# A helical minibinder against an SRPBCC family protein

The starting design is a 78-residue minibinder that lays its second and third helices against an SRPBCC family protein from Bacteroidota.

Target sequence: MNIETNHQLINANQEEVYNFLMDMNNFKQLFPQDKIDNWESTKENCTMKVKSMGSFGLKRVASTANSLIYLDSYGKTPFKFTLNIFLSEKESNSCETYLVFEGDINPFMKMMIEKPLSDFFNSLVKRLAKIHL

Starting design: DSLDEEMEGMSDGEKYKFLRRRLKGLKAGLKISQKQLKQVSPSDSNMIVFLKFLIRMAKILIKQTKRKIKATKARLAQ

This is the structural model for those sequences.
């Protein structure tokens, strides 16, 4: 199963957005606070409970400076997935950001979870655009 | 609506066939998730929560699909 978010324009340069996302303590601000609970994080990972769906974790496993951040599923997450963050400079003081989720999910599970997960990930990039960096 | 987008350009006959296949797949997915819930270790609380979520979502999508089948069948009968 593959989910690509909307490509979101951020009013900060590529380096500023990259450095913000490289500290996973900052990820708490990206998640809708009415939908998550039990947040824990370090610079390299985070875990949370997504209401009704269960607990999920993310860890950074690699990055390419200013352009790519590679995250894997982490902890007691119910299925294996990746979440990659793509950044590109659009003007001298703006950055285009989007997420790509990939999960090893059978077609039946895809039908049940694709929409809720797509909505969840699109809300993250939208919230990123609202943060003053 | 993502289901309406998937059916864009279909005739009502094509929509009916597509929705019937979707319903069959959703019922199979529900059955698989219910079987997995019976088999999961009681101590694996996160998997239990997730499987219950899948079951809830499957039931919602089954209801949605049945409503669209009924509406499409009514149009075919006109």
């Amino acid at each position: 199963m593959n989910i690509e978010t909307n490509h979101q324009l951020i009013n900060a340069n590529q380096e500023e957005v990259y450095n913000f996302l490289m500290d996973m303590n900052n990820f708490k601000q990206l998640f809708p606070q009415d939908k998550i609970d039990n947040w824990e994080s370090t610079k390299e990972n985070c875990t949370m409970k997504v209401k009704s769906m269960g607990s999920f974790g993310l860890k950074r496993v690699a990055s390419t400076a200013n352009s790519l951040i590679y995250l894997d599923s982490y902890g007691k997450t119910p299925f294996k997935f990746t979440l990659n963050i793509f950044l590109s400079e659009k003007e001298s003081n703006s950055c285009e950001t989007y997420l790509v989720f990939e999960g090893d999910i059978n077609p039946f599970m895809k039908m049940m979870i694709e929409k809720p997960l797509s909505d969840f990930f699109n809300s993250l990039v939208k919230r990123l655009a609202k943060i003053h960096l | 609506d993502s289901l309406d987008e998937e059916m864009e350009g279909m005739s009502d006959g094509e929509k009916y066939k597509f929705l019937r296949r979707r319903l069959k797949g959703l019922k199979a997915g529900l059955k698989i998730s219910q079987k997995q819930l019976k088999q999961v270790s009681p101590s694996d609380s996160n998997m239990i929560v997730f499987l219950k979520f899948l079951i809830r979502m499957a039931k919602i999508l089954i209801k949605q699909t049945k409503r669209k089948i009924k509406a499409t069948k009514a149009r075919l009968a006109q």

From binder helix 2, Leu26 rests on target Met111, while Ala28 and Ile32 meet target Phe108. On helix 3, Asn46 hydrogen-bonds to the target backbone at Ser55 and Lys76, and Phe50 nestles among target Met53, Pro78, Phe79 and Met109. Further along, binder Leu54, Met57 and Ala58 gather around target Met112.

Every structure and binding outcome here is computed, not measured. Each candidate changes binder residues in the current lead, the best design so far.

## Leucine 26 to alanine, methionine 47 to phenylalanine, phenylalanine 53 to serine

This variant is predicted to be a weaker binder than the starting design. Ala26 hardly reaches target Met111, and Ser53 keeps target Met53 but gives up Ser52, Ile113 and Pro116. Phe47 still meets target Pro78, so the shortened side chains are the likelier cause.

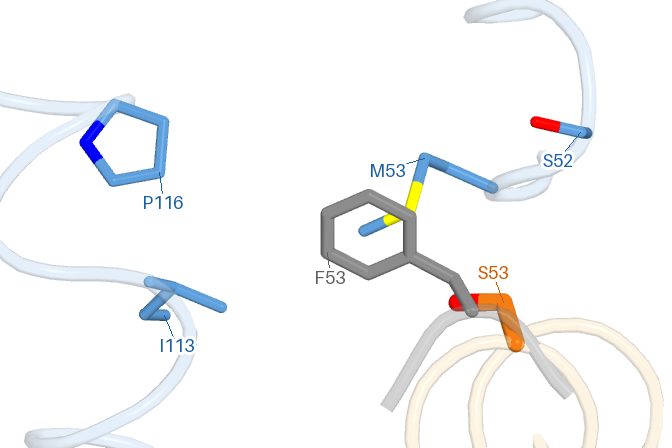
Phenylalanine 53 (gray) to serine (orange), with target Ser52, Met53, Ile113 and Pro116 in blue. Throughout, dashed lines are the polar contacts of just the one model drawn; a bond that most other predictions lack is treated as absent in the text.

## Glycine 25 to leucine, methionine 57 to arginine

The predictions point to a gain in affinity. On helix 2, Leu25 reaches target Pro107 and Met111, where glycine offers almost nothing. On helix 3, Arg57 preserves methionine's packing against target Met112 and Pro116 and adds a hydrogen bond to the Met112 backbone. Either could help, and both carry forward into the current lead.

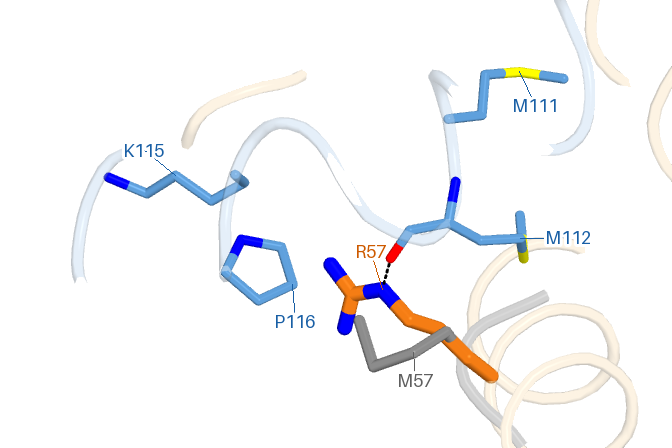
Methionine 57 to arginine, beside target Met111, Met112, Lys115 and Pro116.

## Valine 49 to tryptophan, phenylalanine 50 to glutamate, arginine 57 to leucine

Should these changes be adopted, the target is expected to be held far more weakly. No reliable placement emerges. Glutamate would put a charge into Phe50's nonpolar pocket, tryptophan may crowd target Gly54, and leucine cannot supply arginine's hydrogen bond.

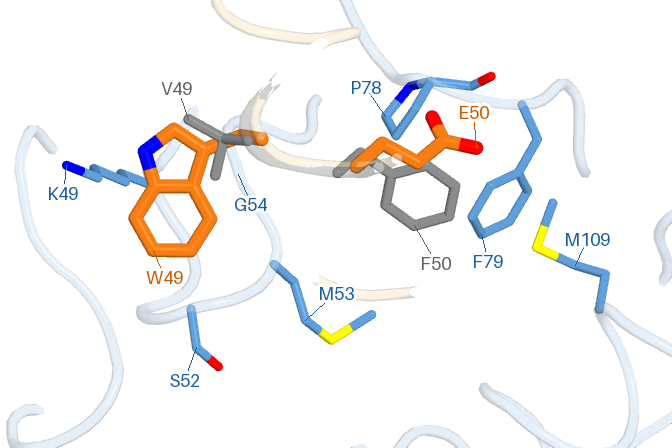
Phenylalanine 50 to glutamate and valine 49 to tryptophan, overlaid on the lead's pose near target Gly54, Pro78 and Phe79.

## Arginine 22 to threonine, glycine 29 to isoleucine

This candidate is modelled as a much weaker binder, with an uncertain position on the target. In the current lead, Arg22 lies against target Met111 and Gly29 grazes target Phe108. Threonine may be too short, or branched isoleucine may not fit.

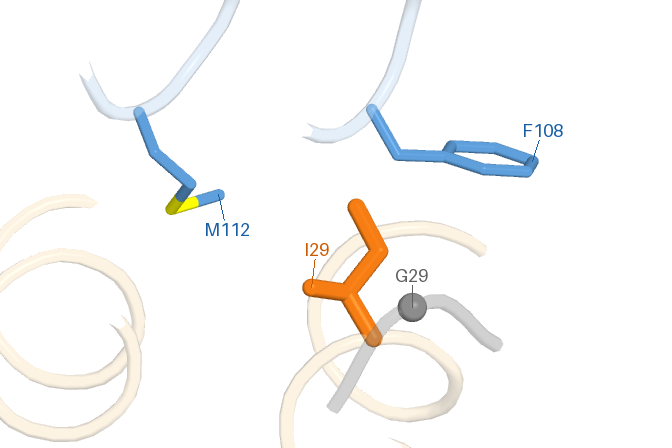
Glycine 29 to isoleucine, with target Phe108 and Met112.

## Valine 49 to tyrosine, leucine 54 to phenylalanine

The computed result is a large loss in affinity. Tyr49 spreads beyond target Gly54 and bonds to the Ser52 backbone, while Phe54 adds target Ile113. However, binder Leu25, Phe50 and Ala58 lose target Pro107, Met109 and Phe108 respectively, suggesting that the larger rings shift the binder's seating.

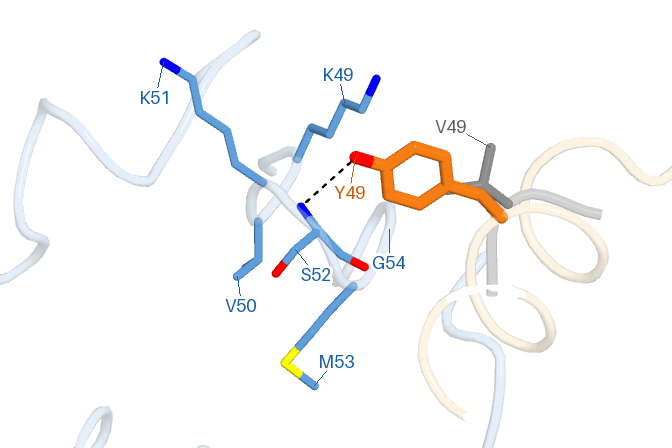
Valine 49 to tyrosine, along target Lys49 through Gly54.

## Leucine 26 to glutamate, phenylalanine 50 to tyrosine

With these changes, the predicted hold on the target weakens. Glu26 still touches target Met111 but brings a charge to a greasy neighbor. Tyr50 retains target Pro78 and Phe79 while losing Met53 and Met109, perhaps because its hydroxyl suits the pocket poorly.

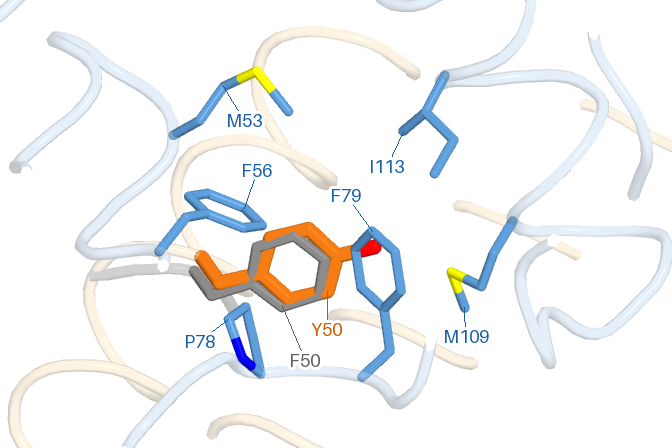
Phenylalanine 50 to tyrosine, among target Met53, Pro78, Phe79 and Met109.

## Methionine 47 to glutamine, phenylalanine 53 to tyrosine, arginine 57 to glutamine

This variant is predicted to bind about as well as the current lead, which stays. Gln47 largely releases target Pro78, and Tyr53 keeps target Ser52 and Met53. Gln57 packs against target Met112 without the hydrogen bond or the Pro116 contact, so these appear dispensable in this combination.

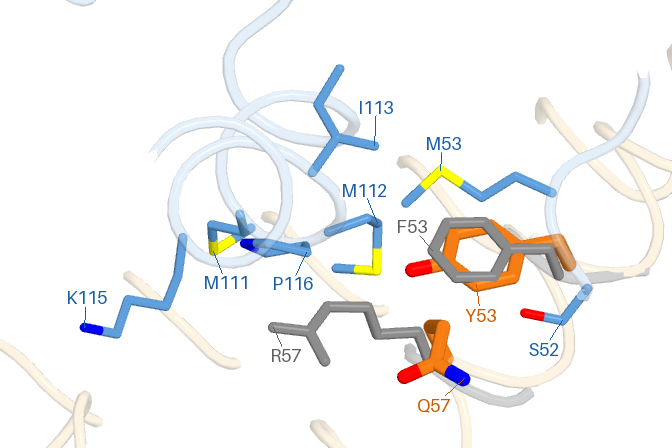
Phenylalanine 53 to tyrosine and arginine 57 to glutamine, near target Ser52, Met53, Met112 and Pro116.

## Leucine 30 to glutamate, valine 49 to asparagine, phenylalanine 53 to valine

Modelling suggests a steep drop in affinity. Asn49 loses target Gly54, and Val53 merely brushes target Ser52. Nearby, binder Asn46 exchanges its bonds to the target backbone for a different bond to Ser55. Position 30 remains peripheral, so the damage probably lies along helix 3.

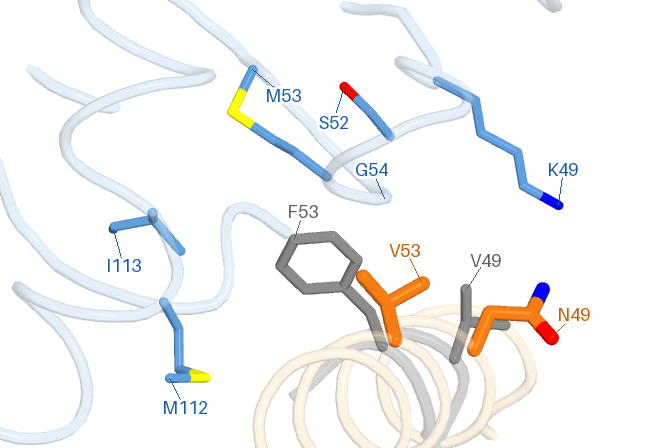
Phenylalanine 53 to valine and valine 49 to asparagine, facing target Ser52, Met53 and Gly54.

## Leucine 30 to proline, leucine 54 to arginine, arginine 56 to lysine

Adopting this set is expected to loosen binding greatly, and the complex cannot be modelled with confidence. Proline may break helix 2, while Arg54 would bury a charge beside target Met109 and Met112. Binder Arg56's bond to the backbone of target Ser52 is also at risk.

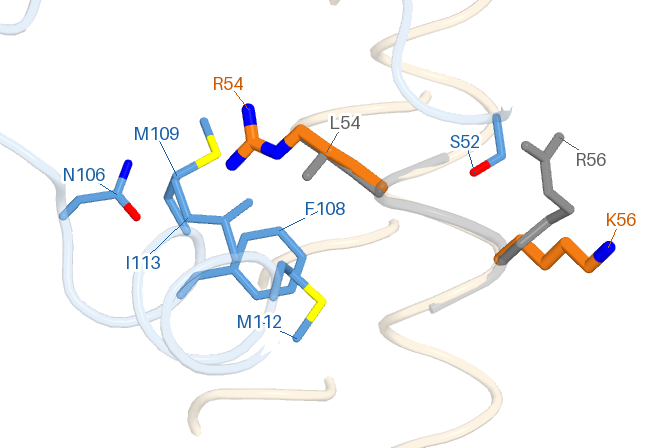
Leucine 54 to arginine and arginine 56 to lysine, overlaid on the lead's pose near target Ser52, Met109 and Met112.

## Glutamate 14 to glutamine, phenylalanine 53 to tyrosine

This candidate is essentially no different in predicted binding and is not kept. Position 14 makes no lasting target contact either way. Tyr53 adds a bond to the backbone of target Met112, but binder Arg57 loses target Pro116 and binder Ala58 loses target Met112, possibly cancelling the benefit.

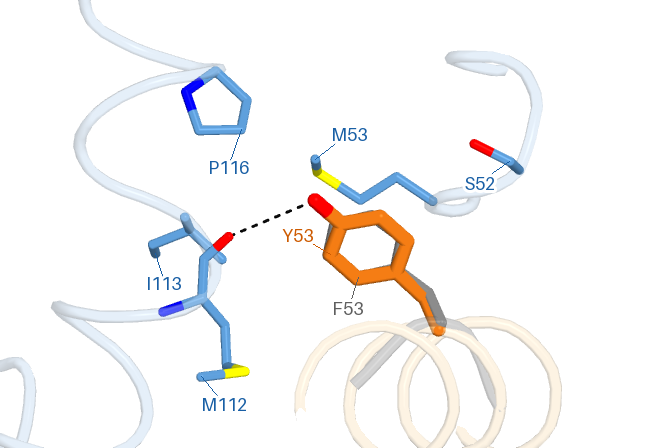
Phenylalanine 53 to tyrosine, with target Ser52, Met53 and Met112.

## Leucine 26 to valine, leucine 54 to tyrosine, arginine 57 to aspartate

The prediction is a large loss in affinity, with no trustworthy structure to inspect. In the current lead, these positions cover target Met109, Met111 and Met112. Shorter valine, bulkier tyrosine and charged aspartate could each spoil that fit.

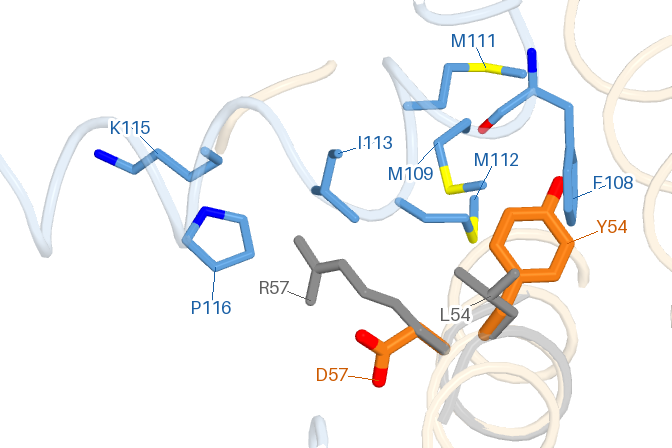
Arginine 57 to aspartate and leucine 54 to tyrosine, overlaid on the lead's pose near target Met109, Met112 and Pro116.

## Leucine 26 to phenylalanine, asparagine 46 to glutamine

With this pair, the modelled grip is far weaker. Phe26 stays on target Met111. The longer Gln46 keeps the backbone bond to target Ser55 but not to Lys76. Binder Glu5 gains a salt bridge to target Lys115, yet binder Leu25, Val49 and Ala58 lose packing, which may outweigh it.

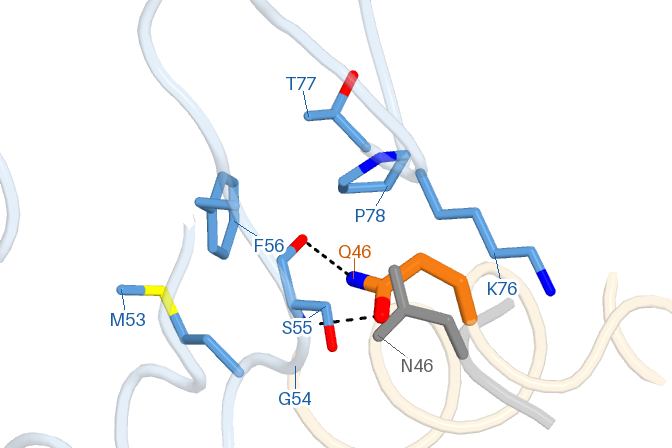
Asparagine 46 to glutamine, near target Ser55, Lys76 and Pro78.

## Leucine 25 to isoleucine, asparagine 46 to aspartate, leucine 61 to phenylalanine

This variant is predicted to be a stronger binder than the current lead. Ile25 adds target Phe108 to Pro107 and Met111. Asp46 trades backbone hydrogen bonds for a salt bridge with target Lys49, and Phe61 keeps target Met112 covered. Charge pairing and fuller packing plausibly contribute, though their shares are unknown. All three changes carry forward.

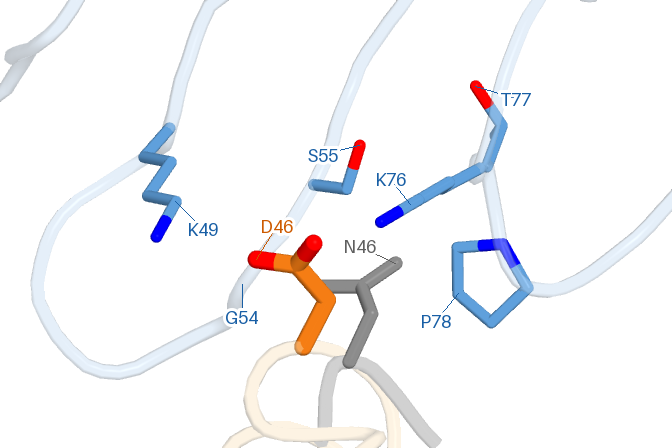
Asparagine 46 to aspartate, with target Lys49, Ser55 and Lys76.

## Glycine 29 to serine, phenylalanine 53 to tyrosine, arginine 57 to leucine

Computed affinity falls sharply against the new lead. Tyr53 adds target Ser52, and Leu57 loses the backbone bond. Ser29 now presses on target Phe108 and Met112, while binder Arg22, Ile25 and Leu26 lose contacts. Even a small side chain here may push helix 2 aside.

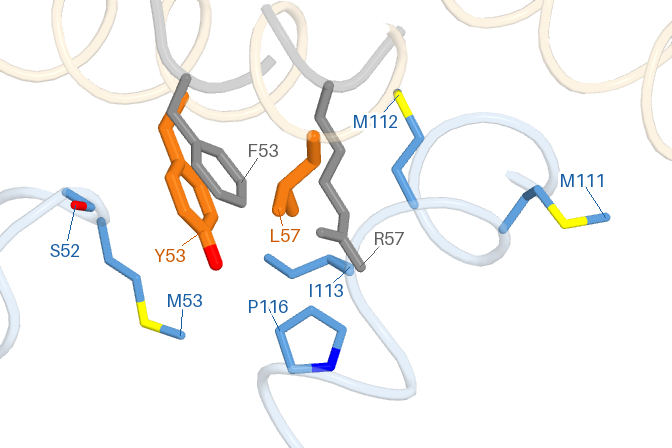
Phenylalanine 53 to tyrosine and arginine 57 to leucine, beside target Ser52, Met53, Met112 and Pro116.

## Glycine 29 to alanine, arginine 57 to lysine, phenylalanine 61 to tyrosine

Should these be adopted, the target is predicted to be held much more weakly. Lys57 packs as arginine does but lacks its hydrogen bond, and Tyr61 adds target Met111. Ala29 meets target Phe108 and Met112, and binder Ile25 and Leu26 again lose contacts, supporting the idea of crowding.

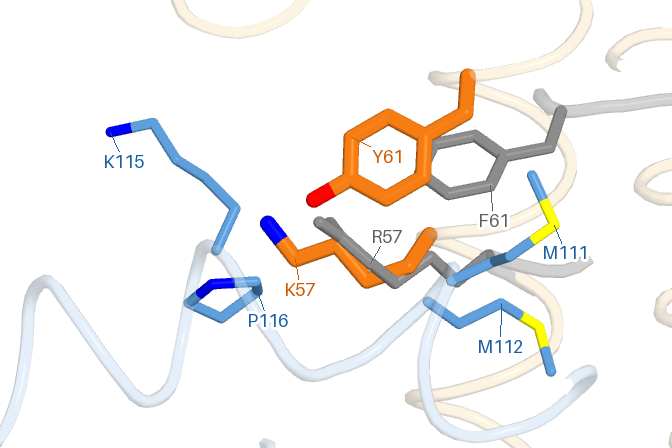
Arginine 57 to lysine and phenylalanine 61 to tyrosine, near target Met111, Met112 and Pro116.

## Phenylalanine 50 to valine, alanine 58 to methionine

This candidate is expected to be a far weaker binder and finds no dependable docking position. Valine probably underfills the pocket of target Pro78, Phe79, Met109 and Ile113, while methionine may collide with target Phe108 where alanine fits.

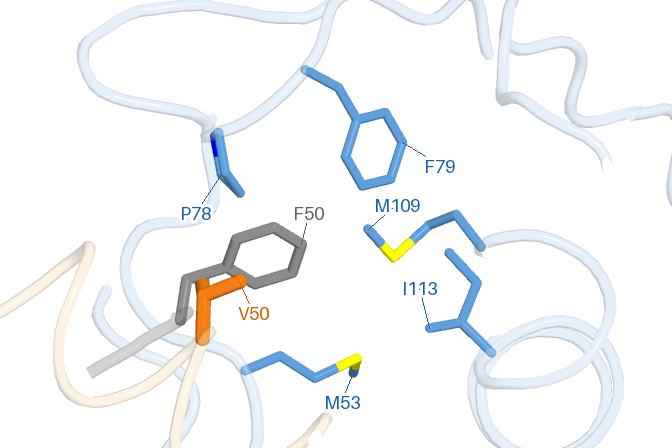
Phenylalanine 50 to valine, among target Pro78, Phe79, Met109 and Ile113.

## Arginine 22 to alanine, leucine 26 to lysine, arginine 57 to glutamate

The models indicate a heavy loss in affinity and leave the geometry unresolved. Ala22 probably cannot reach target Met111, and Lys26 would bring charge to target Phe108 and Met111. Glu57's carboxylate cannot donate arginine's hydrogen bond.

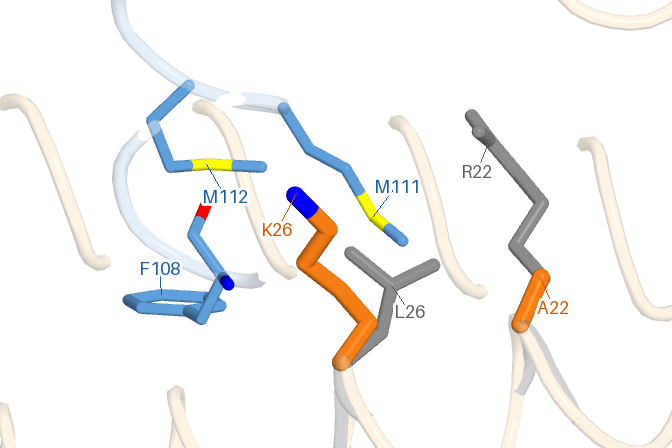
Leucine 26 to lysine and arginine 22 to alanine, overlaid on the lead's pose near target Phe108, Met111 and Met112.

## Isoleucine 25 to leucine, valine 49 to histidine, arginine 57 to tyrosine

With these changes, the predicted hold is much looser. Leu25 keeps isoleucine's partners. His49 bonds to the backbone of target Gly54 but loses Met53, and Tyr57 scarcely reaches target Met112, making the helix 3 changes the likelier causes.

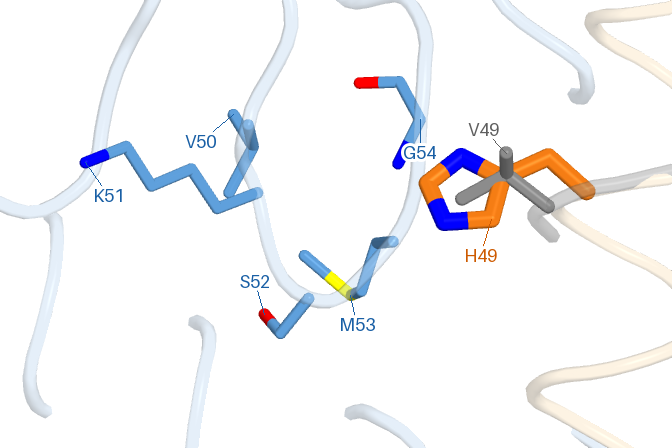
Valine 49 to histidine, along target Val50 through Gly54.

## The final design and what the target wants

The best design combines glycine 25 to isoleucine, asparagine 46 to aspartate, methionine 57 to arginine and leucine 61 to phenylalanine. It is predicted to bind far better than the start, through a confidently modelled interface.

Final sequence: DSLDEEMEGMSDGEKYKFLRRRLKILKAGLKISQKQLKQVSPSDSDMIVFLKFLIRRAKIFIKQTKRKIKATKARLAQ

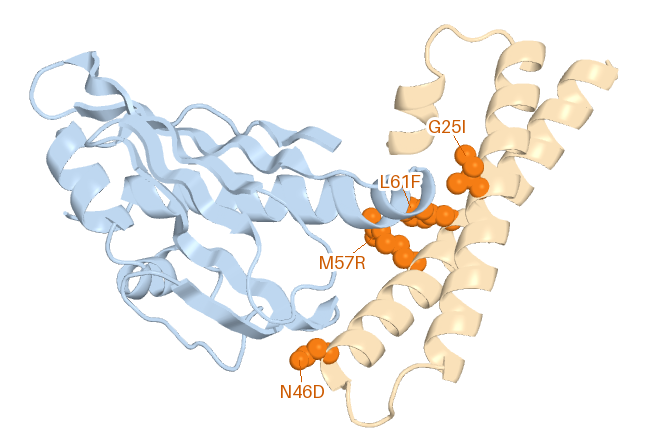
The final complex, with the target pale blue, the binder pale orange and side chains that differ from the start as orange spheres.

Because the changes come in groups, preferences at single positions are inferences. The predictions chiefly favor a close nonpolar fit around target Pro107 to Pro116. On binder helix 2, that means isoleucine at 25, leucine at 26 and the long Arg22 beside them. Position 29 is best left as glycine, since every candidate replacing it fares far worse.

On binder helix 3, they favor Phe50 in its pocket, compact Val49 and Ala58, Leu54, and phenylalanine at 53, where tyrosine can be tolerated. Phe61 covers target Met112. The favored polar residues are Asp46, opposite target Lys49, and Arg57, which both packs and bonds to the target backbone, although glutamine is tolerated there in one combination.

The predictions discourage charges at binder positions 26, 50 and 54, acids at 57, small residues at 50 and 53, and rings at 49 and 54. An added contact seems to count for little when it displaces existing packing.